# Shaping a nanobody against a bacterial radical SAM protein

The target is a bacterial radical SAM protein of the TIGR01212 family, possibly a single domain of it. The site consists mostly of loops, bordered by helices, and mixes hydrophobic side chains, charged groups and exposed backbone.

Target sequence: MRTLYDEALAEEDVIGLSIGTRPDCLAPETIALLKEYSQKYHVWLELGLQSVHDKTLQLINRGHNFQQFLDAVRACAGGSLNICVHIIIGLPGESDKDVLQTAQSIAALPINGIKIHSLLALEGTTLGEMYKKESIKLISKEKYVSLVADVLEILPSTMVIQRLTADGYRDIFLAPGWAMNKLDVLNSINKELERRDSYQGKHYR

Starting nanobody: EVQLVESGGGLVQTGDSLRLSCAASGSIFSSLAVAWFRQAPGKQRELVARVDSKGETTYADFAKVRFTISRDTAKQTVYLQMSSLRPEDTAVYYCAVADFTHPYWGQGTQVTVSS

Folding the sequences together gives this model.
């Protein structure tokens, strides 16, 4: 672990480190190491939360629950370490209210950044098989854009929005087709905020 | 952390058989689907075969007749038995454990089929 981090930071022009992991995979010694490095470098820890709803996390076979995410955030907070959370909009069984509850929970936590994208059907995954069998409905672009705008309004204006679109997986991508047009999705979100005369944090307390 | 280790690749001749193995550590291996993918030079990764936790299998069309995926739960190992190999089967073969939404890849094992 330390050797890998040292090699990454030894590269010329590297000014920081970004590490992605699941909440249940974050050992106390790893947290301590990341906090040590954060005193000298700009360190981002990305936690793959997906949703705050344990029923949803169980359905999608995440190896963690929301309490484990909270424990990870508490263990990492209070220093120079920057915390980024990753969530998925359009998870099976989640309503608009469920998505907003996830955003509200995140807004109340000491989290510095967020990555958001829609649910993707990928080849080889359980969701991919369900999509091919027509046993699951994926979120529409219009609904995604509307929900992202709702989420951005709730999040504090100081939270860094690191991503609003899907990234990677092009070679195994199945659906939804609109998700691969990243520029169109970003433009649609901006247009929706303009239509609402709205901005990030407008509804943040 | 789950670690996937593929083995069994190598150089073979057209018509030969080869058995690939995928071994994993960690308890989630037995509860998730396991898939084999392959990537030929300059091409996208493509699914070869998938076996879920209940033992149900899915095959790509090119694999249905010549390849068999199987799971040994006791050894936490998944196998890909490949027969009647052809030069077009030349690729890096990846084992993947797939959660509901995302695959997690092994390092890959090279299979080269000479004419």
């Amino acid at each position: 672990m330390r050797t890998l981090y040292d090699e990454a930071l030894a590269e010329e022009d590297v000014i920081g480190l970004s590490i992605g992991t699941r909440p249940d995979c974050l050992a106390p010694e790893t947290i301590a190491l990341l906090k040590e490095y954060s005193q000298k470098y700009h360190v981002w820890l990305e936690l793959g939360l997906q949703s705050v709803h344990d029923k949803t996390l169980q359905l999608i076979n995440r190896g963690h629950n929301f309490q484990q995410f909270l424990d990870a955030v508490r263990a990492c907070a209070g220093g120079s370490l920057n915390i980024c959370v990753h969530i998925i909009i359009g998870l099976p069984g989640e309503s608009d209210k469920d998505v907003l509850q996830t955003a509200q929970s995140i807004a109340a936590l000491p989290i510095n950044g967020i990555k958001i994208h829609s649910l993707l059907a990928l080849e080889g995954t359980t969701l991919g098989e369900m999509y091919k069998k027509e046993s699951i409905k994926l979120i529409s672009k219009e609904k995604y854009v509307s929900l992202v705008a709702d989420v951005l309004e709730i999040l504090p204006s100081t939270m860094v929005i690191q991503r609003l679109t899907a990234d990677g997986y092009r070679d195994i991508f199945l659906a939804p087709g609109w998700a691969m047009n990243k520029l169109d999705v970003l433009n649609s979100i901006n247009k929706e905020l303009e239509r609402r005369d709205s901005y990030q944090g407008k509804h943040y307390r | 952390e789950v670690q996937l280790v593929e083995s069994g690749g190598g150089l073979v001749q057209t018509g030969d058989s080869l058995r690939l193995s995928c071994a994993a550590s960690g308890s989630i291996f037995s509860s998730l689907a396991v898939a084999w993918f392959r990537q030929a030079p300059g091409k996208q990764r493509e699914l070869v075969a998938r076996v879920d936790s209940k033992g149900e299998t899915t095959y790509a069309d090119f694999a249905k007749v010549r390849f068999t995926i199987s799971r040994d739960t006791a050894k936490q190992t998944v196998y890909l038995q490949m027969s009647s190999l052809r030069p077009e089967d030349t690729a890096v073969y990846y084992c993947a454990v797939a959660d509901f939404t995302h695959p997690y890849w092994g390092q890959g094992t090279q299979v080269t089929v000479s004419s």

All structures and effects here were computed, so each verdict reflects a prediction about the interface rather than a laboratory measurement. Residues are numbered sequentially along each chain, not by an antibody scheme.

In the starting nanobody, Phe100 of CDR3 lay among the target's Ile60, Pro92, Thr126, Leu127 and Met130, while neighboring Asp99 paired with target Arg62. Arg50 of CDR2 reached the target's Gly124, Thr126 and Glu129, and framework residues met its Glu123, Gly124, Asp171 and Ile172. Each design was built from, and compared with, the best one so far, called the reference. All mutations were in the nanobody.

## 1. R50A/H102F

R50A/H102F was predicted to be strongly deleterious. Alanine removed the side chain that hydrogen-bonded to the target's Thr126 and Gly124 backbone, while phenylalanine replaced a CDR3 histidine resting on target Tyr169. The complex could not be modelled reliably, and either mutation may have been responsible.

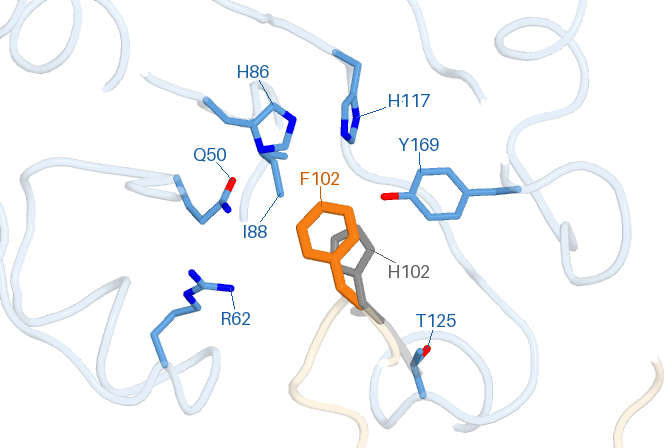
H102F near target Arg62, His117 and Tyr169, with the old side chain gray, the new one orange and target residues blue. The close-ups each come from a single predicted structure, whose polar contacts are dashed; the discussion ignores those that don't recur across predictions.

## 2. T58I/D99N

The predicted effect of T58I/D99N was negative. In CDR2, Ile58 made fuller contact with target Glu129 than threonine had. Neutral Asn99, however, lost the salt bridge to target Arg62 and only grazed its surroundings, which may have outweighed the added packing.

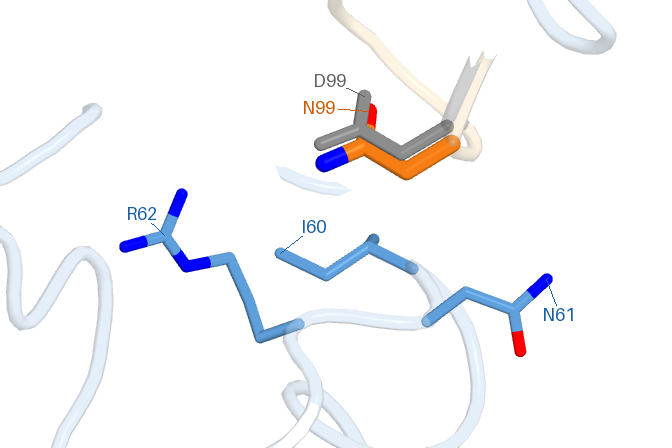
D99N beside target Ile60, Asn61 and Arg62.

## 3. R50Y/T101S

R50Y/T101S was predicted to be deleterious. Tyr50 lay against the target's Gly124, Thr125 and Glu129 but made neither of arginine's hydrogen bonds. Ser101 settled against target Leu127, and nanobody Glu56 gained a salt bridge to target Lys133. These additions apparently did not make up for the missing bonds.

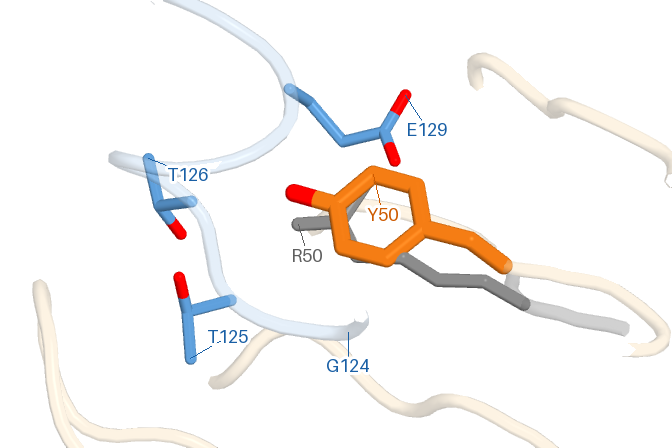
R50Y with target Gly124, Thr125, Thr126 and Glu129.

## 4. D99Y/F100I

For D99Y/F100I, the predicted effect was strongly negative. The pair removed both the charge facing target Arg62 and the aromatic ring in the hydrophobic patch around target Leu127. Smaller, branched isoleucine may fill that patch poorly, though no dependable structure emerged to show it.

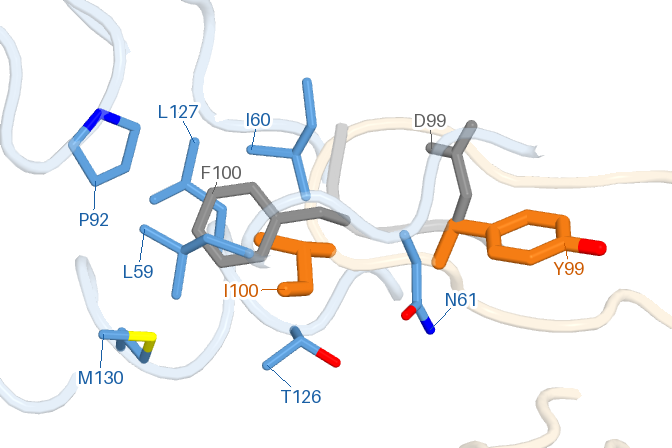
D99Y/F100I near target Ile60, Pro92, Leu127 and Met130.

## 5. L32F/R50A

Combining L32F with R50A was predicted to be highly deleterious. Leu32 in CDR1 had only brushed target Asn61, whereas Arg50 had hydrogen-bonded to the target. That makes the alanine the likelier cause, although the variant's placement was too uncertain to inspect.

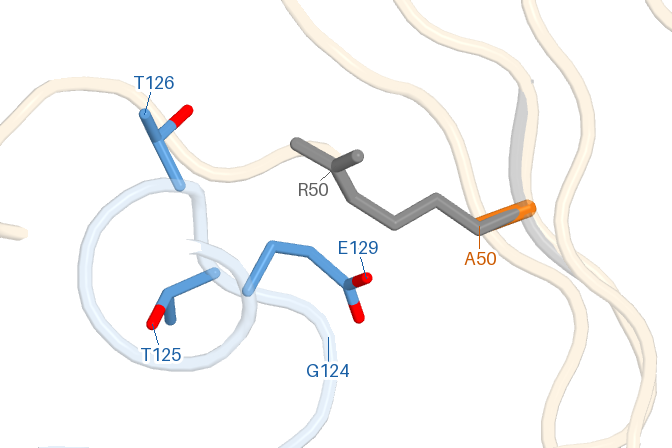
R50A, overlaid on the reference pose, near target Gly124, Thr126 and Glu129.

## 6. R50G/Y104K

R50G/Y104K had a large negative predicted effect. Glycine has no side chain to reach target Gly124. At position 104 in CDR3, a tyrosine skimming target Arg62 became a lysine, which might repel it. Without a trustworthy model of the complex, both explanations remained tentative.

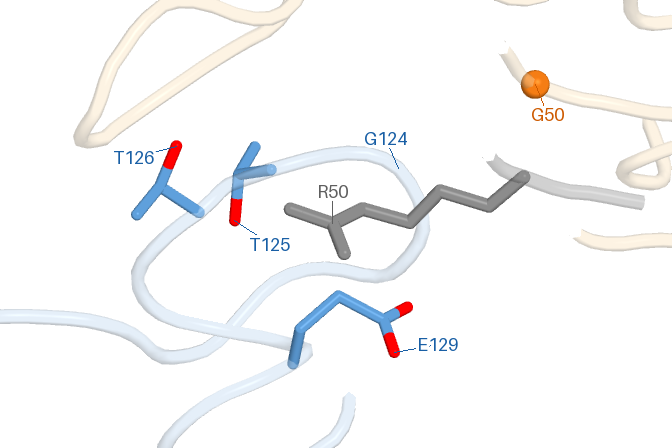
R50G opposite target Gly124, Thr125, Thr126 and Glu129.

## 7. L32I/R50A

The prediction for L32I/R50A was strongly deleterious. No clear binding arrangement was found, even though isoleucine was a mild substitution at the marginal contact with target Asn61. R50A had now fared badly with three different partners, suggesting that the lost arginine contacts mattered.

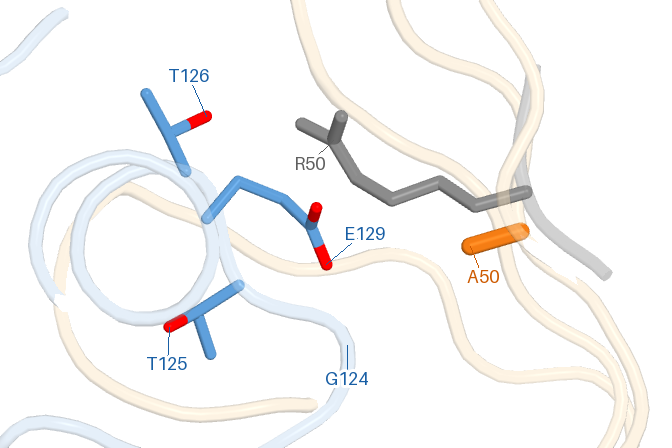
R50A alongside target Gly124, Thr126 and Glu129.

## 8. A98L/T101D

A98L/T101D was predicted to be beneficial. In CDR3, Ala98 had touched target Thr125, and the longer leucine reached Gly124 as well. Asp101 rested against target Leu119 and Leu127, which threonine had only grazed, and nanobody Phe100 added a backbone hydrogen bond with target Thr126. A snugger loop seems a plausible explanation, though neither mutation was tested alone.

This design became the reference. In it, Asp99 hydrogen-bonded to target Asn61 in place of its salt bridge, and Arg50 no longer bonded to target Thr126.

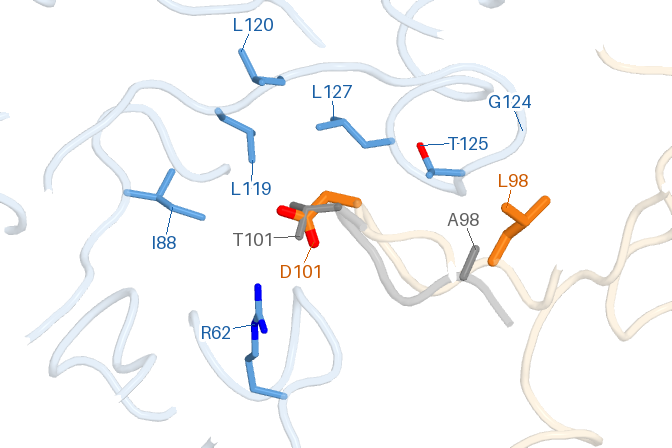
A98L/T101D among target Leu119, Gly124, Thr125 and Leu127.

## 9. L32F/R50L

With L32F/R50L, the predicted effect was sharply negative. Phenylalanine added bulk near target Asn61, while Leu50 could neither donate a hydrogen bond to target Gly124 nor complement the charge of Glu129. Hydrophobic bulk was probably a poor substitute for arginine, but the new contacts could not be resolved.

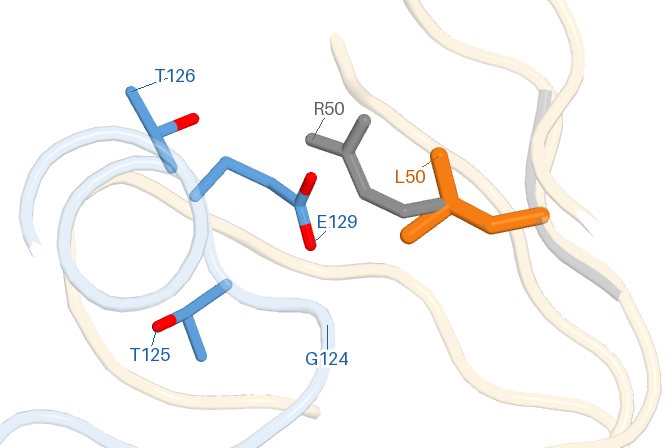
R50L, superimposed on the reference pose, with target Gly124, Thr126 and Glu129.

## 10. L98G/D99F

L98G/D99F was predicted to be severely deleterious. Glycine removed the leucine lying on target Gly124 and Thr125 and may have loosened CDR3. Phenylalanine's side chain could not keep the hydrogen bond to target Asn61. The variant had no convincing position on the target.

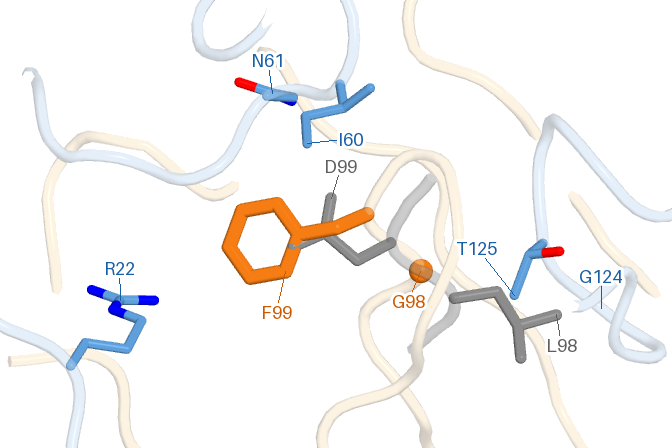
L98G/D99F near target Asn61, Gly124 and Thr125.

## 11. L98V/F100R/P103R

The triple mutation L98V/F100R/P103R had a strongly negative predicted effect. It shortened residue 98, replaced the ring in the target's hydrophobic patch with a charge, and removed a proline resting on target Tyr169. Burying arginine would probably be costly, but the model was too uncertain to confirm this.

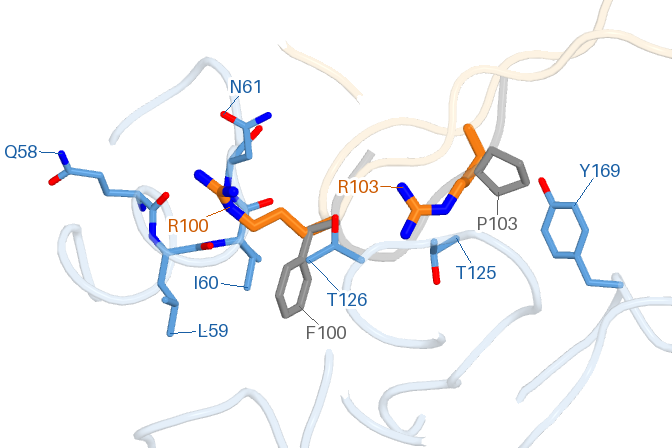
F100R/P103R, overlaid on the reference pose, near target Ile60, Thr126 and Tyr169.

## 12. S31R/D99T

The predicted effect of S31R/D99T was positive. Arg31 in CDR1 brushed target Asn61, where serine had made no stable contact. Thr99 gave up aspartate's hydrogen bond to that residue and lightly touched target Thr125 and Thr126. These contacts do not readily explain the gain, though nanobody Phe100 now also reached target Leu119. Both mutations were carried into the new reference.

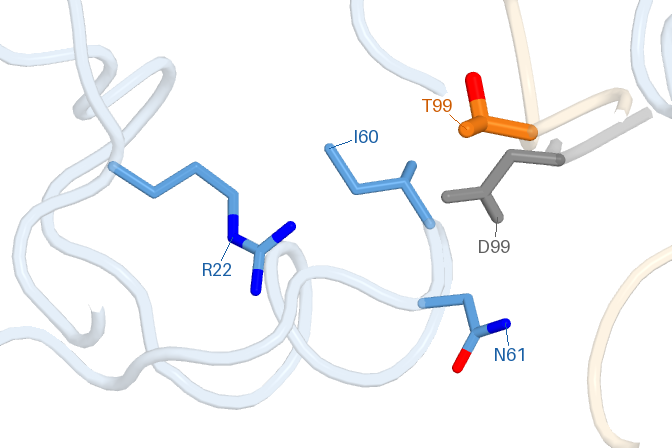
D99T with target Arg22, Ile60 and Asn61.

## 13. R50K/T99A

R50K/T99A was predicted to be strongly deleterious. Lys50 kept the hydrogen bond to target Gly124 and even formed a salt bridge with Glu129, while Ala99 made the same faint contacts as threonine. Elsewhere, Pro103 gained contact with target Ile172, but nanobody Leu47, Leu98 and Phe100 lost their packing on target Glu123, Thr125 and Leu119, respectively. Modest substitutions may thus have disturbed the wider fit.

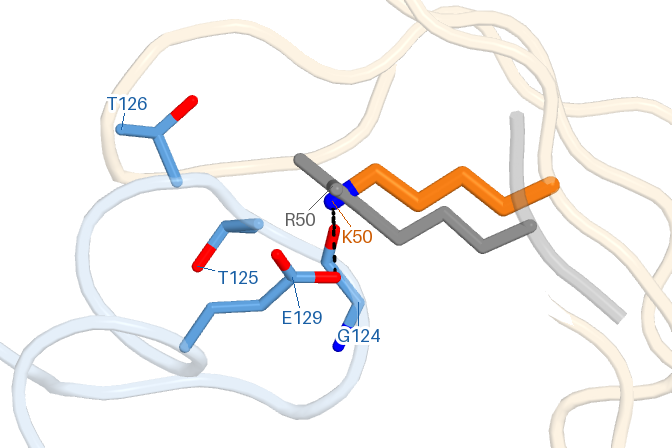
R50K beside target Gly124, Thr126 and Glu129.

## 14. F100N/P103F

A large negative effect was predicted for F100N/P103F. Small, polar asparagine is an unlikely match for the target's leucines and methionine around nanobody position 100. Replacing the rigid proline beside target Tyr169 could also have reshaped CDR3. No reliable complex was available to separate these possibilities.

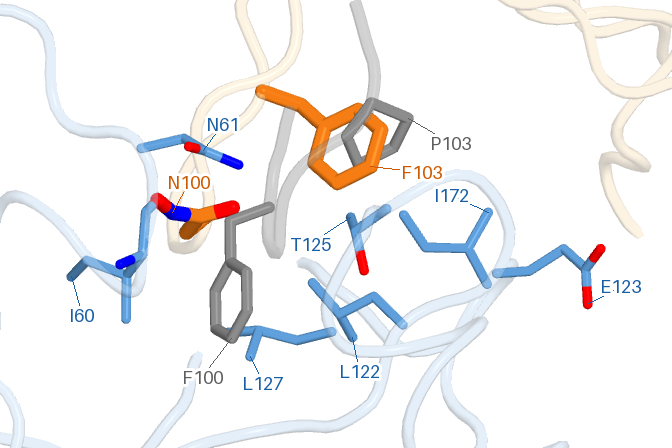
F100N/P103F near target Ile60, Leu122, Leu127 and Ile172.

## 15. T99V/F100L

T99V/F100L was predicted to be highly deleterious. Valine removed a hydroxyl near target Thr125 and Thr126, and leucine kept position 100 hydrophobic without its broad ring. The binding geometry was left unresolved, but the result hinted that the patch needs shape and size as well as hydrophobicity.

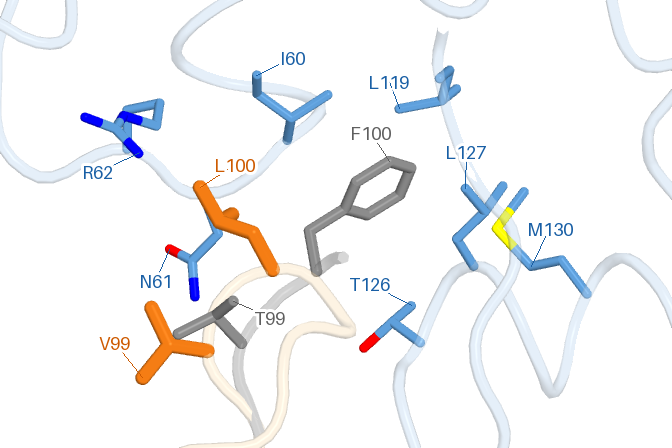
T99V/F100L, placed on the reference pose, among target Ile60, Leu119, Leu127 and Met130.

## 16. I28G/L32N/K54G

I28G/L32N/K54G was predicted to be beneficial. Polar Asn32 turned leucine's glancing contact with target Asn61 into a hydrogen bond. Positions 28 and 54 made no lasting target contact before or after. Nanobody Ser27 gained a hydrogen bond to target Arg22, and Pro103 reached target Leu122, although Arg31 came close to the like charge of target Arg22.

Glycine at 28 may have let CDR1 resettle, but the three contributions could not be separated. This design became the reference.

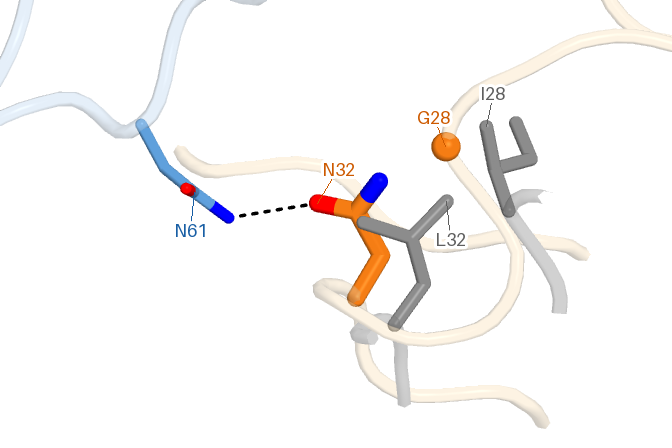
I28G/L32N with target Asn61.

## 17. R50P/P103L

For R50P/P103L, the predicted effect was strongly negative. Proline could not supply arginine's hydrogen bond to target Gly124 and may have distorted the nanobody's strand. Leucine replaced the ring seated against target Leu122 and Tyr169. The resulting contacts could not be established, and the reference stood.

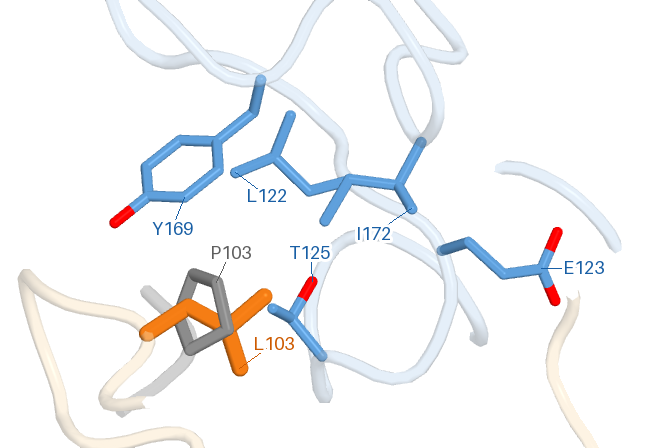
P103L, overlaid on the reference pose, near target Leu122, Tyr169 and Ile172.

## What this target wants from a binder

Design 16 was the best overall, carrying I28G/S31R/L32N/K54G/A98L/D99T/T101D. Its predicted improvement over the start was large, with moderate confidence in the modelled interface.

Final nanobody: EVQLVESGGGLVQTGDSLRLSCAASGSGFSRNAVAWFRQAPGKQRELVARVDSGGETTYADFAKVRFTISRDTAKQTVYLQMSSLRPEDTAVYYCAVLTFDHPYWGQGTQVTVSS

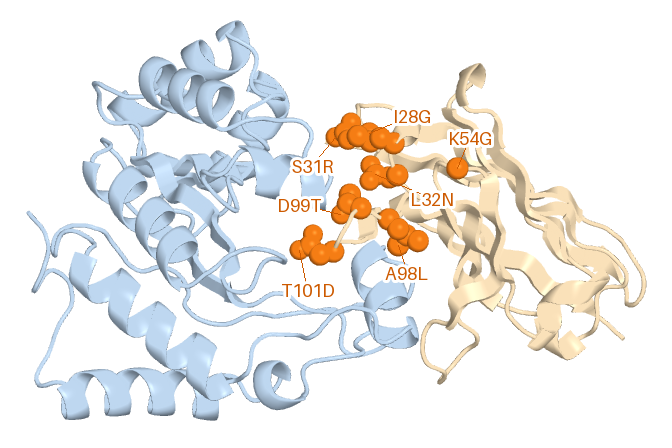
The final complex, with the target pale blue, the nanobody pale orange and side chains that differ from the start as orange spheres.

The predictions favored keeping two nanobody anchors. Phe100 offered a broad hydrophobic ring to the target's Ile60, Pro92, Leu119, Leu127 and Met130, while its backbone bonded with target Thr126 and Leu127. Arg50 provided a long hydrogen-bond donor reaching the target's Gly124 backbone beside Glu129. Every design that replaced either fared worse, even with leucine at 100 or lysine at 50, though each also carried another mutation.

Around these anchors, the favored combination had a space-filling leucine at 98, threonine at 99, aspartate at 101 and a polar asparagine at 32 facing target Asn61. Nanobody His102, Pro103 and Trp105 gathered around target Tyr169. Framework residues Phe37, Gln44, Arg45 and Leu47, which were never varied, covered the target's Glu123, Asp171 and Ile172.

The predictions argued against altering either anchor and, less clearly, against aromatic residues at 99, shrinking Leu98 or replacing Pro103. They favored a close overall fit along the target's Leu119–Met130 stretch over extra salt bridges, which twice appeared in designs that still did worse than their reference.